# Side-chain swaps in an antibody against a HipA-domain protein

An asparagine sits in a loop near the end of the target chain, where both halves of our starting antibody Fv meet it in the model. The target is a HipA N-terminal subdomain 1 domain-containing protein from Gammaproteobacteria.

Target: MSEVLAVANVFMSGQLAGQLTRCKTTYTFQYDKDYISNKGIPLSYSLPLQHQTFSNDALFPYFTGLLSEGWLLDLQSKTQHIDKNDAFTLLVKNGHDLAGAITIELSNLPEKIR

Starting antibody: VH: QVQLQESGPGLVKPSETLSLTCTVSGFSVRDNALHWVRQAPGKGLEWLGVIYLMELTSYNTPFTSRLTISVDTSKNQFSLKLSSVTAADTAVYYCARGDDDSLDHWGQGTLVTVSS VL: EIVLTQSPDFQSVTPKEKVTITCRASQSVNSRFHWYQQKPDQSPKLLIKHASTLESGIPSRFSGSGSGTDFTLTINSLEAEDAATYYCQQSGRLPYTFGQGTKLEIK

Backbone model:
């Protein structure tokens, strides 16, 4: 089981849509139960509404697509001292300045089992 | 047994930097989000900020320019530095462990007085 | 920032009676909401997490309810050691915020 490194809450238009988790070797995303029950808009074709957790070896393309590009990405990377290839850290550091109606905020890690 | 204990000077002069350390036992600072909360005498609780694994931080809005939270994993400690203090920063300072959105364990608190 | 408003600010109560404390959030926090007890000269202690889950070691006379914006802490049969200040806290959005506190005293 990959060790959890960070958890972020993902908001769509101010409503909690789900949690994005960074693990040592993978990423997971899980929609919030209330978001599904309230028939929230799916984030993307590749992230349809479902209760099951999504898993991927790299950050989901939807999320990388929210980042700045070109000179602005270069500026953010330089001024924030974050590797341009560290998409997750850029995402949470700029979580209130993302494209679309999405905001992202870090959350506490879940309680360890055992 | 999970325990947190604050340490640092109890008296700080105005305009100087308040520096506190929280020593943790019963868990690793690598495994939880770690918080600072303060309470001015006779007043309520005020959340200051958090540091996560990977040293990501978030600070309460009034403190973004003055507050630094850092972690020392080798000593199992995390710390707070608050610059340019005034009398308004006089408070009991608590460190706390974050667990699944709640603050489940707190230190005993340390009073820091800002005075000439 | 989400403002939490507790009611009442202060209550003097008789042992064995039921006590209800309310907390209202300025915007929805779903169930990311917690209650703490602080006795004089002590640090806060977590009582209820996620609106209604009793923390381990907390007496069953304490309970919590609510979701969204309106939350309630209930003490079903008040005991003398329950004299304390109670704080609500939300973790639905950063920054975390606390209510202003409710002080309970024993008559």
């Amino acid at each position: 089981m990959s060790e959890v490194l960070a958890v972020a809450n993902v908001f769509m238009s101010g409503q909690l849509a789900g949690q994005l988790t960074r693990c040592k070797t993978t990423y997971t995303f899980q929609y919030d139960k209330d978001y599904i029950s309230n028939k929230g808009i799916p984030l993307s074709y590749s992230l349809p509404l479902q209760h099951q957790t999504f898993s991927n070896d790299a950050l989901f393309p939807y999320f990388t697509g929210l980042l700045s590009e070109g000179w602005l990405l270069d500026l953010q990377s330089k001024t924030q001292h974050i590797d341009k290839n560290d998409a997750f850290t850029l995402l949470v550091k700029n979580g209130h300045d993302l494209a679309g109606a999405i905001t992202i905020e870090l959350s506490n890690l879940p309680e360890k089992i055992r | 047994q999970v325990q947190l204990q604050e340490s640092g000077p109890g008296l700080v002069k105005p305009s100087e930097t308040l520096s506190l350390t929280c020593t943790v036992s019963g868990f690793s600072v690598r495994d939880n989000a770690l918080h600072w909360v303060r309470q001015a005498p006779g007043k309520g609780l005020e959340w200051l900020g958090v540091i996560y694994l990977m040293e990501l931080t978030s600070y309460n809005t009034p403190f973004t320019s003055r507050l630094t939270i850092s972690v020392d994993t080798s000593k199992n400690q995390f710390s707070l530095k608050l610059s340019s203090v005034t009398a308004a920063d006089t408070a009991v300072y608590y460190c706390a462990r974050g667990d699944d959105d709640s603050l489940d364990h707190w230190g005993q608190g340390t009073l820091v007085t800002v005075s000439s | 920032e989400i403002v939490l408003t507790q009611s009442p600010d202060f209550q003097s109560v008789t042992p064995k009676e039921k006590v209800t404390i309310t907390c209202r959030a300025s915007q929805s926090v779903n169930s990311r909401f917690h209650w703490y007890q602080q006795k004089p000269d002590q640090s806060p202690k977590l009582l209820i997490k996620h609106a209604s889950t009793l923390e381990s070691g907390i007496p069953s006379r304490f309970s919590g309810s609510g979701s969204g914006t309106d939350f309630t802490l209930t003490i079903n049969s008040l005991e003398a050691e329950d004299a304390a200040t109670y704080y609500c806290q939300q973790s639905g959005r950063l920054p975390y915020t606390f209510g202003q506190g409710t002080k309970l005293e024993i008559k």

Every structure and binding verdict here is computed, not measured. Numbering runs sequentially along each chain. Antibody residues are marked heavy or light, and "the parent" is the best design so far.

## Light Lys49 to arginine, light Arg93 to histidine

Arginine in place of light Lys49, with histidine in place of light Arg93, is predicted to impair binding severely. The framework lysine has no steady target contact, but the CDR-L3 arginine lies against target Phe11 and forms a salt bridge with target Glu105. Shorter, mostly neutral histidine may lose that pairing, though the variant cannot be placed reliably.

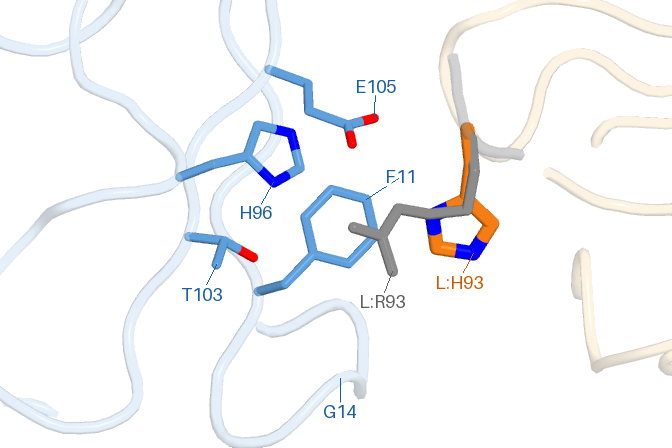
Histidine (orange) in place of light Arg93 (gray), overlaid on the parent's pose near target Phe11 and Glu105 (blue). Only one of the repeated predictions is pictured each time, with dashes for its possible hydrogen bonds; the discussion ignores those that don't recur across predictions.

## Heavy Tyr52 to asparagine, light Arg32 to glutamine

With asparagine in place of heavy Tyr52 and glutamine in place of light Arg32, the antibody is predicted to bind far less tightly. The CDR-H2 tyrosine covers target Leu106 and Ser107 and hydrogen-bonds to the leucine's backbone, while the CDR-L1 arginine only grazes the target. Losing the ring is a plausible cause, but no dependable pose emerges.

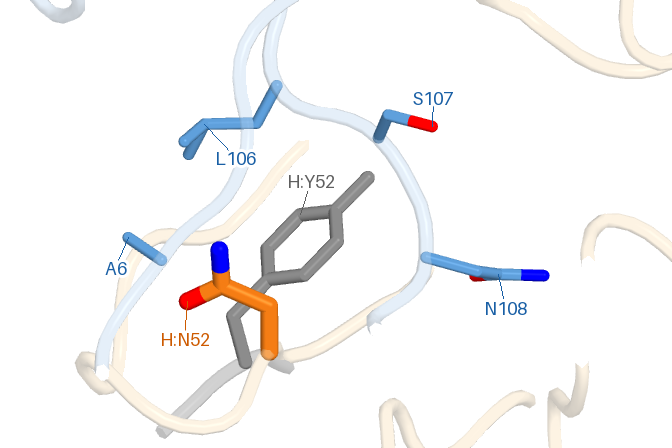
Asparagine in place of heavy Tyr52, overlaid on the parent's pose near target Leu106 and Ser107.

## Heavy Asp99 to histidine, light Arg93 to methionine

Histidine in place of heavy Asp99, plus methionine in place of light Arg93, is expected to weaken binding. The CDR-H3 aspartate sits near the like-charged target Glu111, so replacing it could ease repulsion. Methionine, however, cannot keep the salt bridge to target Glu105. The new contacts are uncertain.

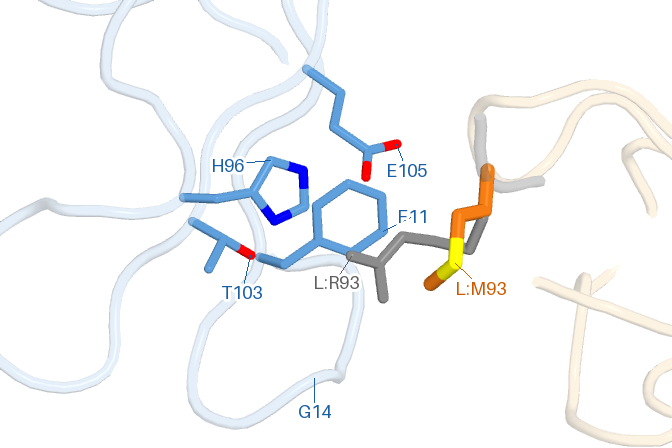
Methionine in place of light Arg93, overlaid on the parent's pose near target Phe11 and Glu105.

## Heavy Leu53 to proline

Benchmarked against the parent, proline in place of heavy Leu53 ranks about equally for predicted binding. This CDR-H2 position trades target Leu5 for target Leu109, while heavy Met54 lets go of target Leu5 and Arg22. Gains and losses seem to cancel, and the parent stays.

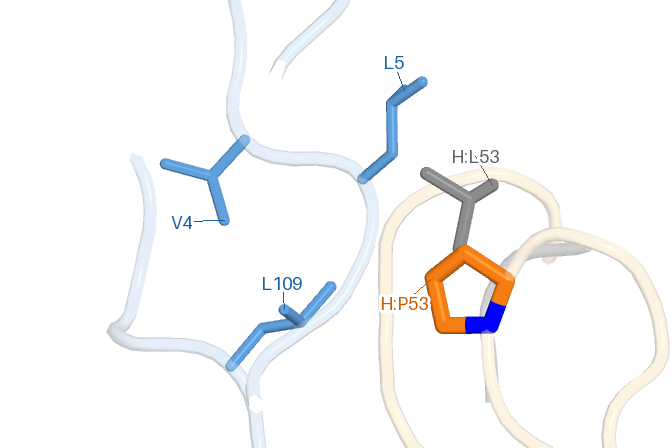
Proline in place of heavy Leu53, with target Val4, Leu5 and Leu109.

## Heavy Tyr52 to asparagine, light Arg32 to tyrosine

With asparagine in place of heavy Tyr52 and tyrosine in place of light Arg32, modelled recognition is much poorer. The pose is unresolved, but a new ring on the light chain evidently does not make up for the one removed beside target Leu106.

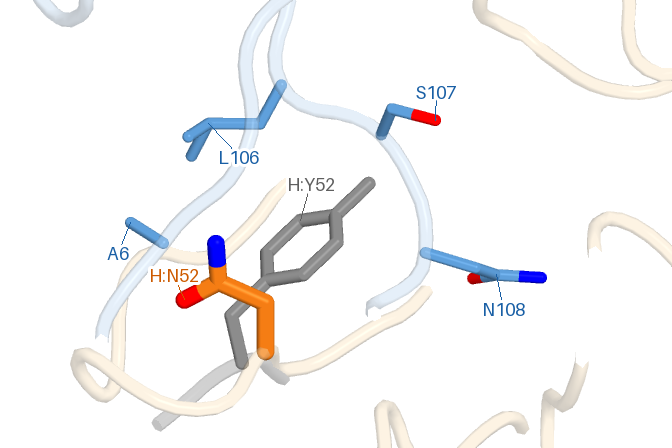
Asparagine in place of heavy Tyr52, overlaid on the parent's pose near target Ala6 and Leu106.

## Heavy Tyr52 to alanine, light Arg32 to glutamine

Given alanine in place of heavy Tyr52 and glutamine in place of light Arg32, the predicted hold loosens sharply. Alanine offers neither tyrosine's broad surface nor its hydroxyl. That may matter, though an unreliable pose and a second swap leave the cause open.

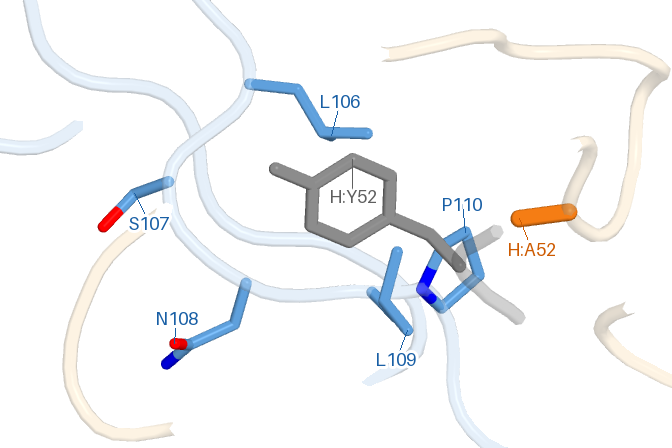
Alanine in place of heavy Tyr52, with target Leu106, Ser107 and Asn108.

## Heavy Asp99 to arginine, light Arg93 to isoleucine

Arginine in place of heavy Asp99, with isoleucine in place of light Arg93, is predicted to impair binding. The new positive charge might suit target Glu111, but isoleucine has none to offer target Glu105. The model is too uncertain to show either effect.

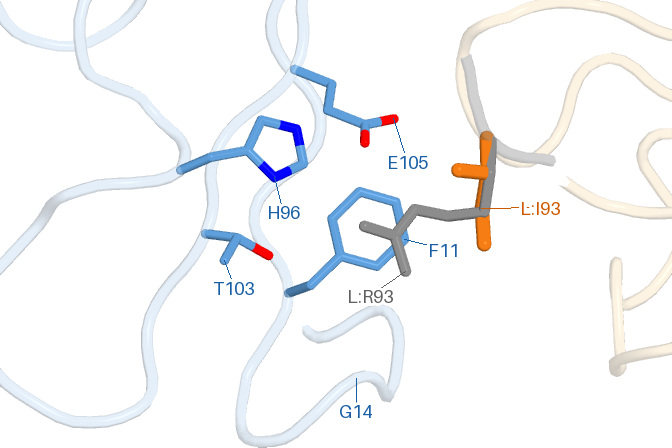
Isoleucine in place of light Arg93, overlaid on the parent's pose near target Phe11 and Glu105.

## Heavy Asp99 to arginine, light Arg93 to tryptophan

With arginine in place of heavy Asp99 and tryptophan in place of light Arg93, the antibody is predicted to bind far less tightly. Only tryptophan separates this from the previous variant, so its bulk may fit poorly beside target Phe11. No trustworthy pose confirms that.

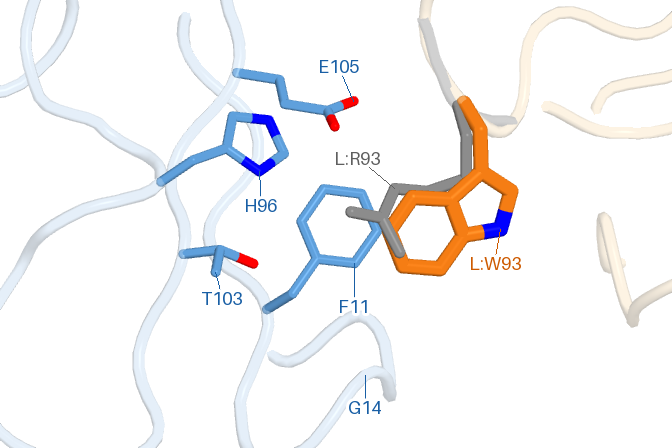
Tryptophan in place of light Arg93, overlaid on the parent's pose near target Phe11 and Glu105.

## Heavy Tyr52 to serine

Serine in place of heavy Tyr52 is expected to weaken binding. Although the new contacts are unclear, this lone swap suggests that this parent relies on the ring's reach to target Leu106 and Ser107.

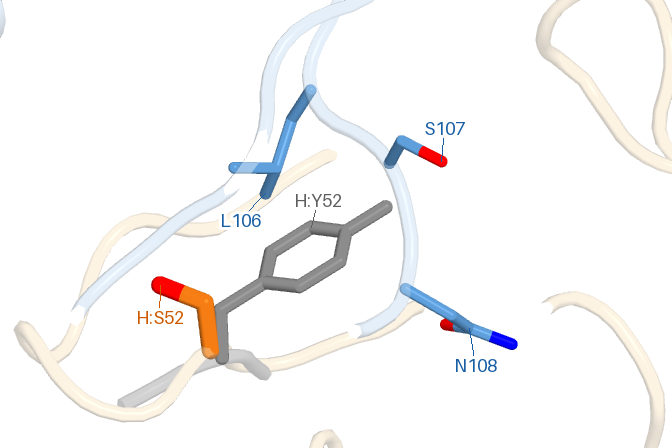
Serine in place of heavy Tyr52, with target Leu106, Ser107 and Asn108.

## Heavy Tyr52 to aspartate, heavy Leu56 to isoleucine

Aspartate in place of heavy Tyr52, with isoleucine in place of heavy Leu56, ranks far below the parent for predicted binding. Both original CDR-H2 residues rest on target Leu106. A charge beside that greasy side chain could be costly, but the variant finds no convincing pose.

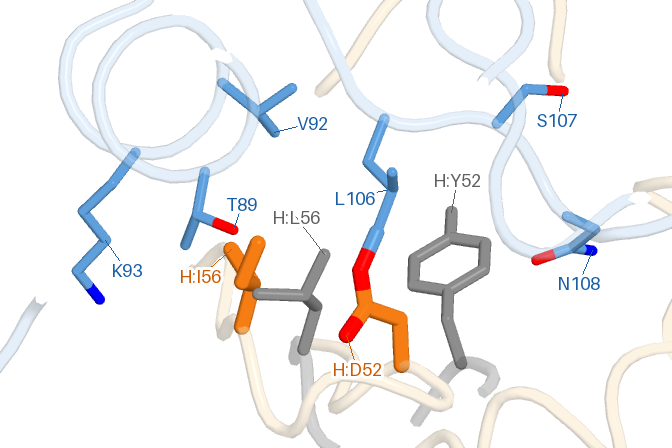
Aspartate in place of heavy Tyr52 and isoleucine in place of heavy Leu56, with target Thr89, Val92 and Leu106.

## Heavy Leu53 to proline, light Gly92 to isoleucine

With proline in place of heavy Leu53 and isoleucine in place of light Gly92, modelled recognition is much better. The CDR-L3 glycine only brushes target Phe11, whereas isoleucine makes hydrophobic contact with target Leu16. Light Asn30 now meets target Asp34 and light Arg32 forms a salt bridge with target Asp32, although heavy Asp104 nears the like-charged target Glu111.

Proline repeats its earlier trade of contacts. Since it is neutral alone, the gain points to isoleucine, possibly in partnership with it. Both swaps enter the new parent.

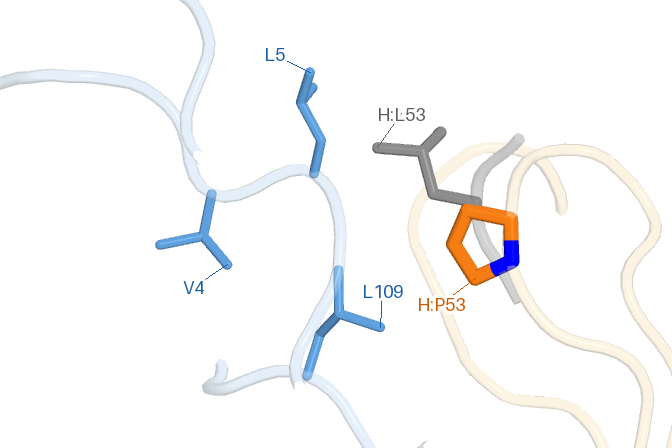
Proline in place of heavy Leu53, with target Val4, Leu5 and Leu109.

## Heavy Pro53 to leucine, heavy Gly98 to tyrosine

Given leucine in place of heavy Pro53 and tyrosine in place of heavy Gly98, the predicted hold loosens greatly. Leucine still touches target Leu109, and tyrosine presses on target Asn108, which glycine only skims. Yet heavy Asp99 and Asp100 lose their hydrogen bonds to the target backbone at Glu111 and Leu109. CDR-H3 may need glycine's compactness or flexibility.

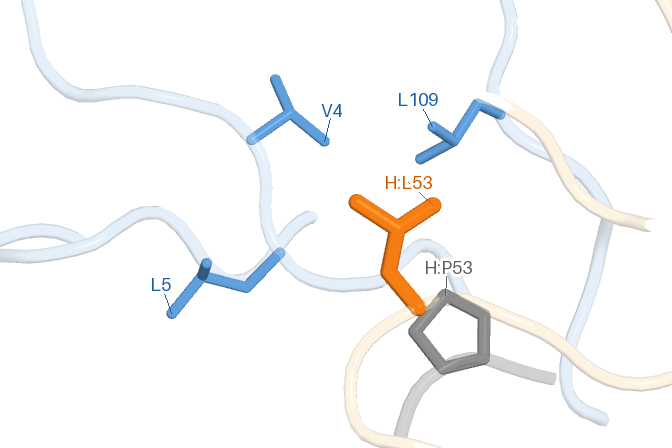
Leucine in place of heavy Pro53, with target Val4, Leu5 and Leu109.

## Heavy Ser102 to glutamine

Glutamine in place of heavy Ser102 is predicted to improve binding. Either residue makes only glancing contact from CDR-H3 to target Asn108, so local contacts do not explain the gain. Farther off, heavy Leu56 picks up target Thr89. This variant becomes the parent.

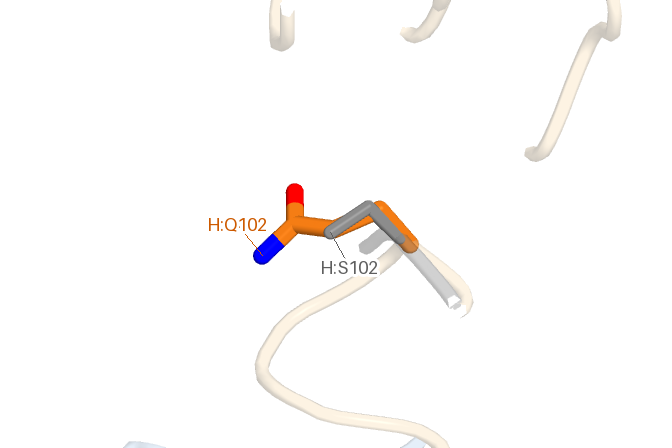
Glutamine in place of heavy Ser102, with no target residue near enough to draw.

## Heavy His35 to glutamine

With glutamine in place of heavy His35, the antibody is predicted to bind much less tightly. The CDR-H1 histidine hydrogen-bonds to target Asn108, which glutamine hardly reaches, and light Tyr96 loses its own bond to that asparagine. The rigid ring may help organize this polar cluster.

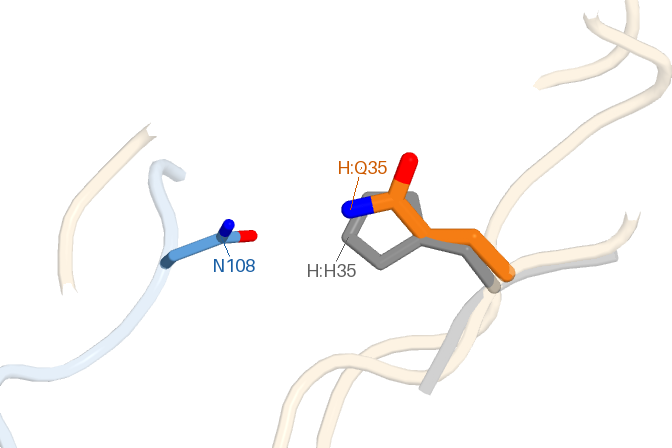
Glutamine in place of heavy His35, with target Asn108.

## Heavy Ala33 to proline, heavy Tyr52 to serine

Proline in place of heavy Ala33, plus serine in place of heavy Tyr52, is expected to improve binding. In CDR-H1, proline keeps alanine's contact with target Asn108 and adds target Leu109. Serine gives up tyrosine's hydrogen bond but nestles against target Ala6 and Leu106. Heavy Pro53 shifts from target Leu109 to Leu5, where heavy Met54 gains packing and a backbone hydrogen bond.

Heavy Asp31 loses its salt bridge to target Lys112, and heavy His35 its bond to target Asn108. Serine alone hurts the starting design, so its fit here presumably depends on the new proline or the earlier swaps. Both changes carry forward.

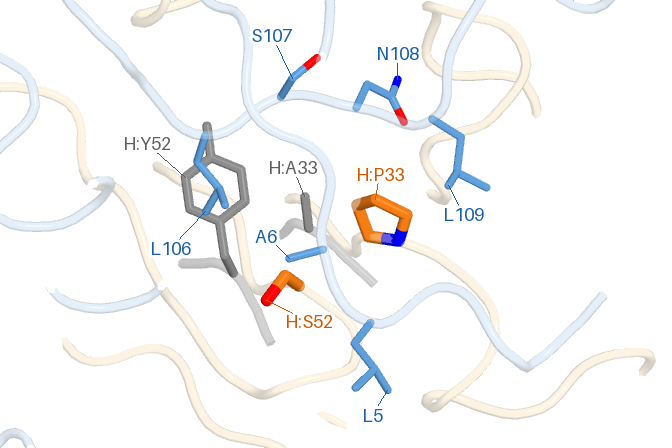
Proline in place of heavy Ala33 and serine in place of heavy Tyr52, with target Ala6, Leu106, Asn108 and Leu109.

## Heavy Ser52 to isoleucine

Against the parent, isoleucine in place of heavy Ser52 ranks far lower for predicted binding. A branched side chain may crowd the space serine occupies by target Ala6 and Leu106, though the variant's placement is uncertain.

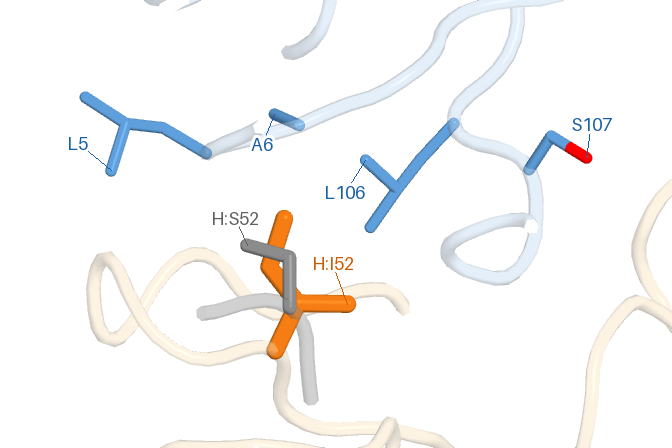
Isoleucine in place of heavy Ser52, with target Leu5, Ala6 and Leu106.

## Heavy Met54 to glutamine, light Asn30 to serine

With glutamine in place of heavy Met54 and serine in place of light Asn30, modelled recognition is far poorer. The methionine lies among target Leu5, Ala6, Arg22 and Phe88, a largely nonpolar patch that may disfavor an amide. The CDR-L1 asparagine touches target Asp34. Without a credible pose, either swap could be responsible.

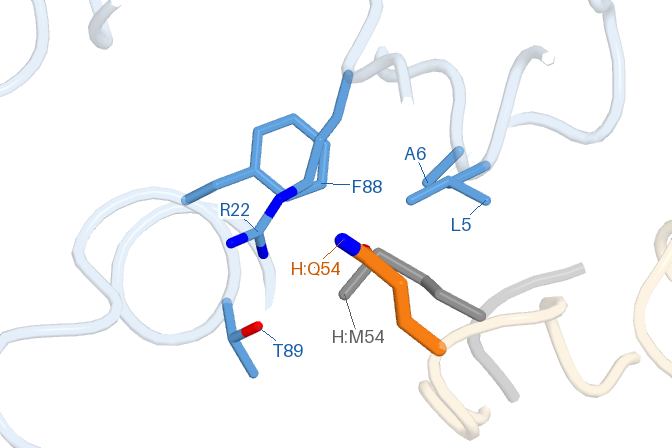
Glutamine in place of heavy Met54, with target Leu5, Ala6, Arg22 and Phe88.

## Heavy Pro53 to leucine, light Arg93 to isoleucine

Given leucine in place of heavy Pro53 and isoleucine in place of light Arg93, the predicted hold loosens drastically. In the parent, proline touches target Leu5, and arginine touches target Phe11 without its earlier salt bridge. Altered loop shape or packing could explain the drop, but the new geometry is unresolved.

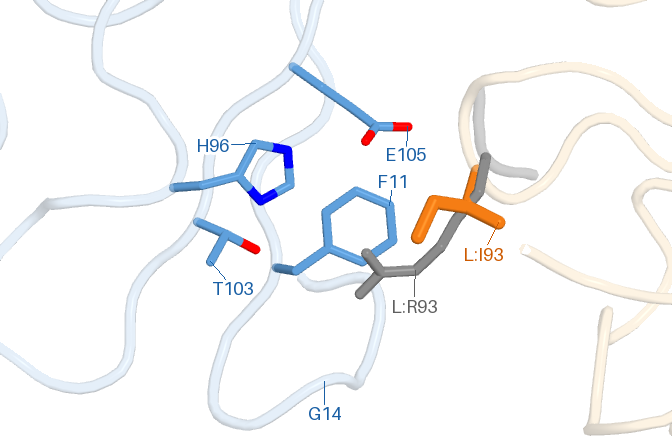
Isoleucine in place of light Arg93, overlaid on the parent's pose near target Phe11 and Glu105.

## What this target wants

The best design ranks far above the start for predicted binding. Its new residues are heavy Pro33, Ser52, Pro53 and Gln102, and light Ile92.

Final antibody: VH: QVQLQESGPGLVKPSETLSLTCTVSGFSVRDNPLHWVRQAPGKGLEWLGVISPMELTSYNTPFTSRLTISVDTSKNQFSLKLSSVTAADTAVYYCARGDDDQLDHWGQGTLVTVSS VL: EIVLTQSPDFQSVTPKEKVTITCRASQSVNSRFHWYQQKPDQSPKLLIKHASTLESGIPSRFSGSGSGTDFTLTINSLEAEDAATYYCQQSIRLPYTFGQGTKLEIK

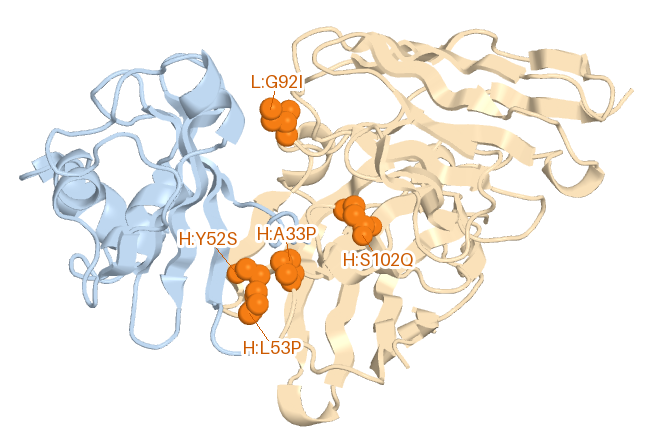
The final complex, with the target pale blue, the antibody pale orange and the changed side chains as orange spheres.

The predictions favor a close fit around the target loop from Asn108 to Lys112. Heavy Pro33 supplies compact packing, heavy residues 99 to 102 supply hydrogen bonds, and heavy Asp99 pairs with target Lys112. They also favor hydrophobic contacts on both chains: light Ile92 on target Leu16, and heavy Pro53, Met54 and Leu56 across target Leu5, Phe88 and Leu106. Light Arg32 adds a positive charge opposite target Asp32.

Heavy position 52 depends on its surroundings, with tyrosine preferred at the start and small serine fitting the final design. The predictions support keeping heavy His35 and, less directly, heavy Gly98 and light Arg93, which are only ever replaced alongside another swap. They argue against isoleucine at heavy 52 and, more tentatively, against a polar residue at heavy 54 or a bulky ring at heavy 98 or light 93.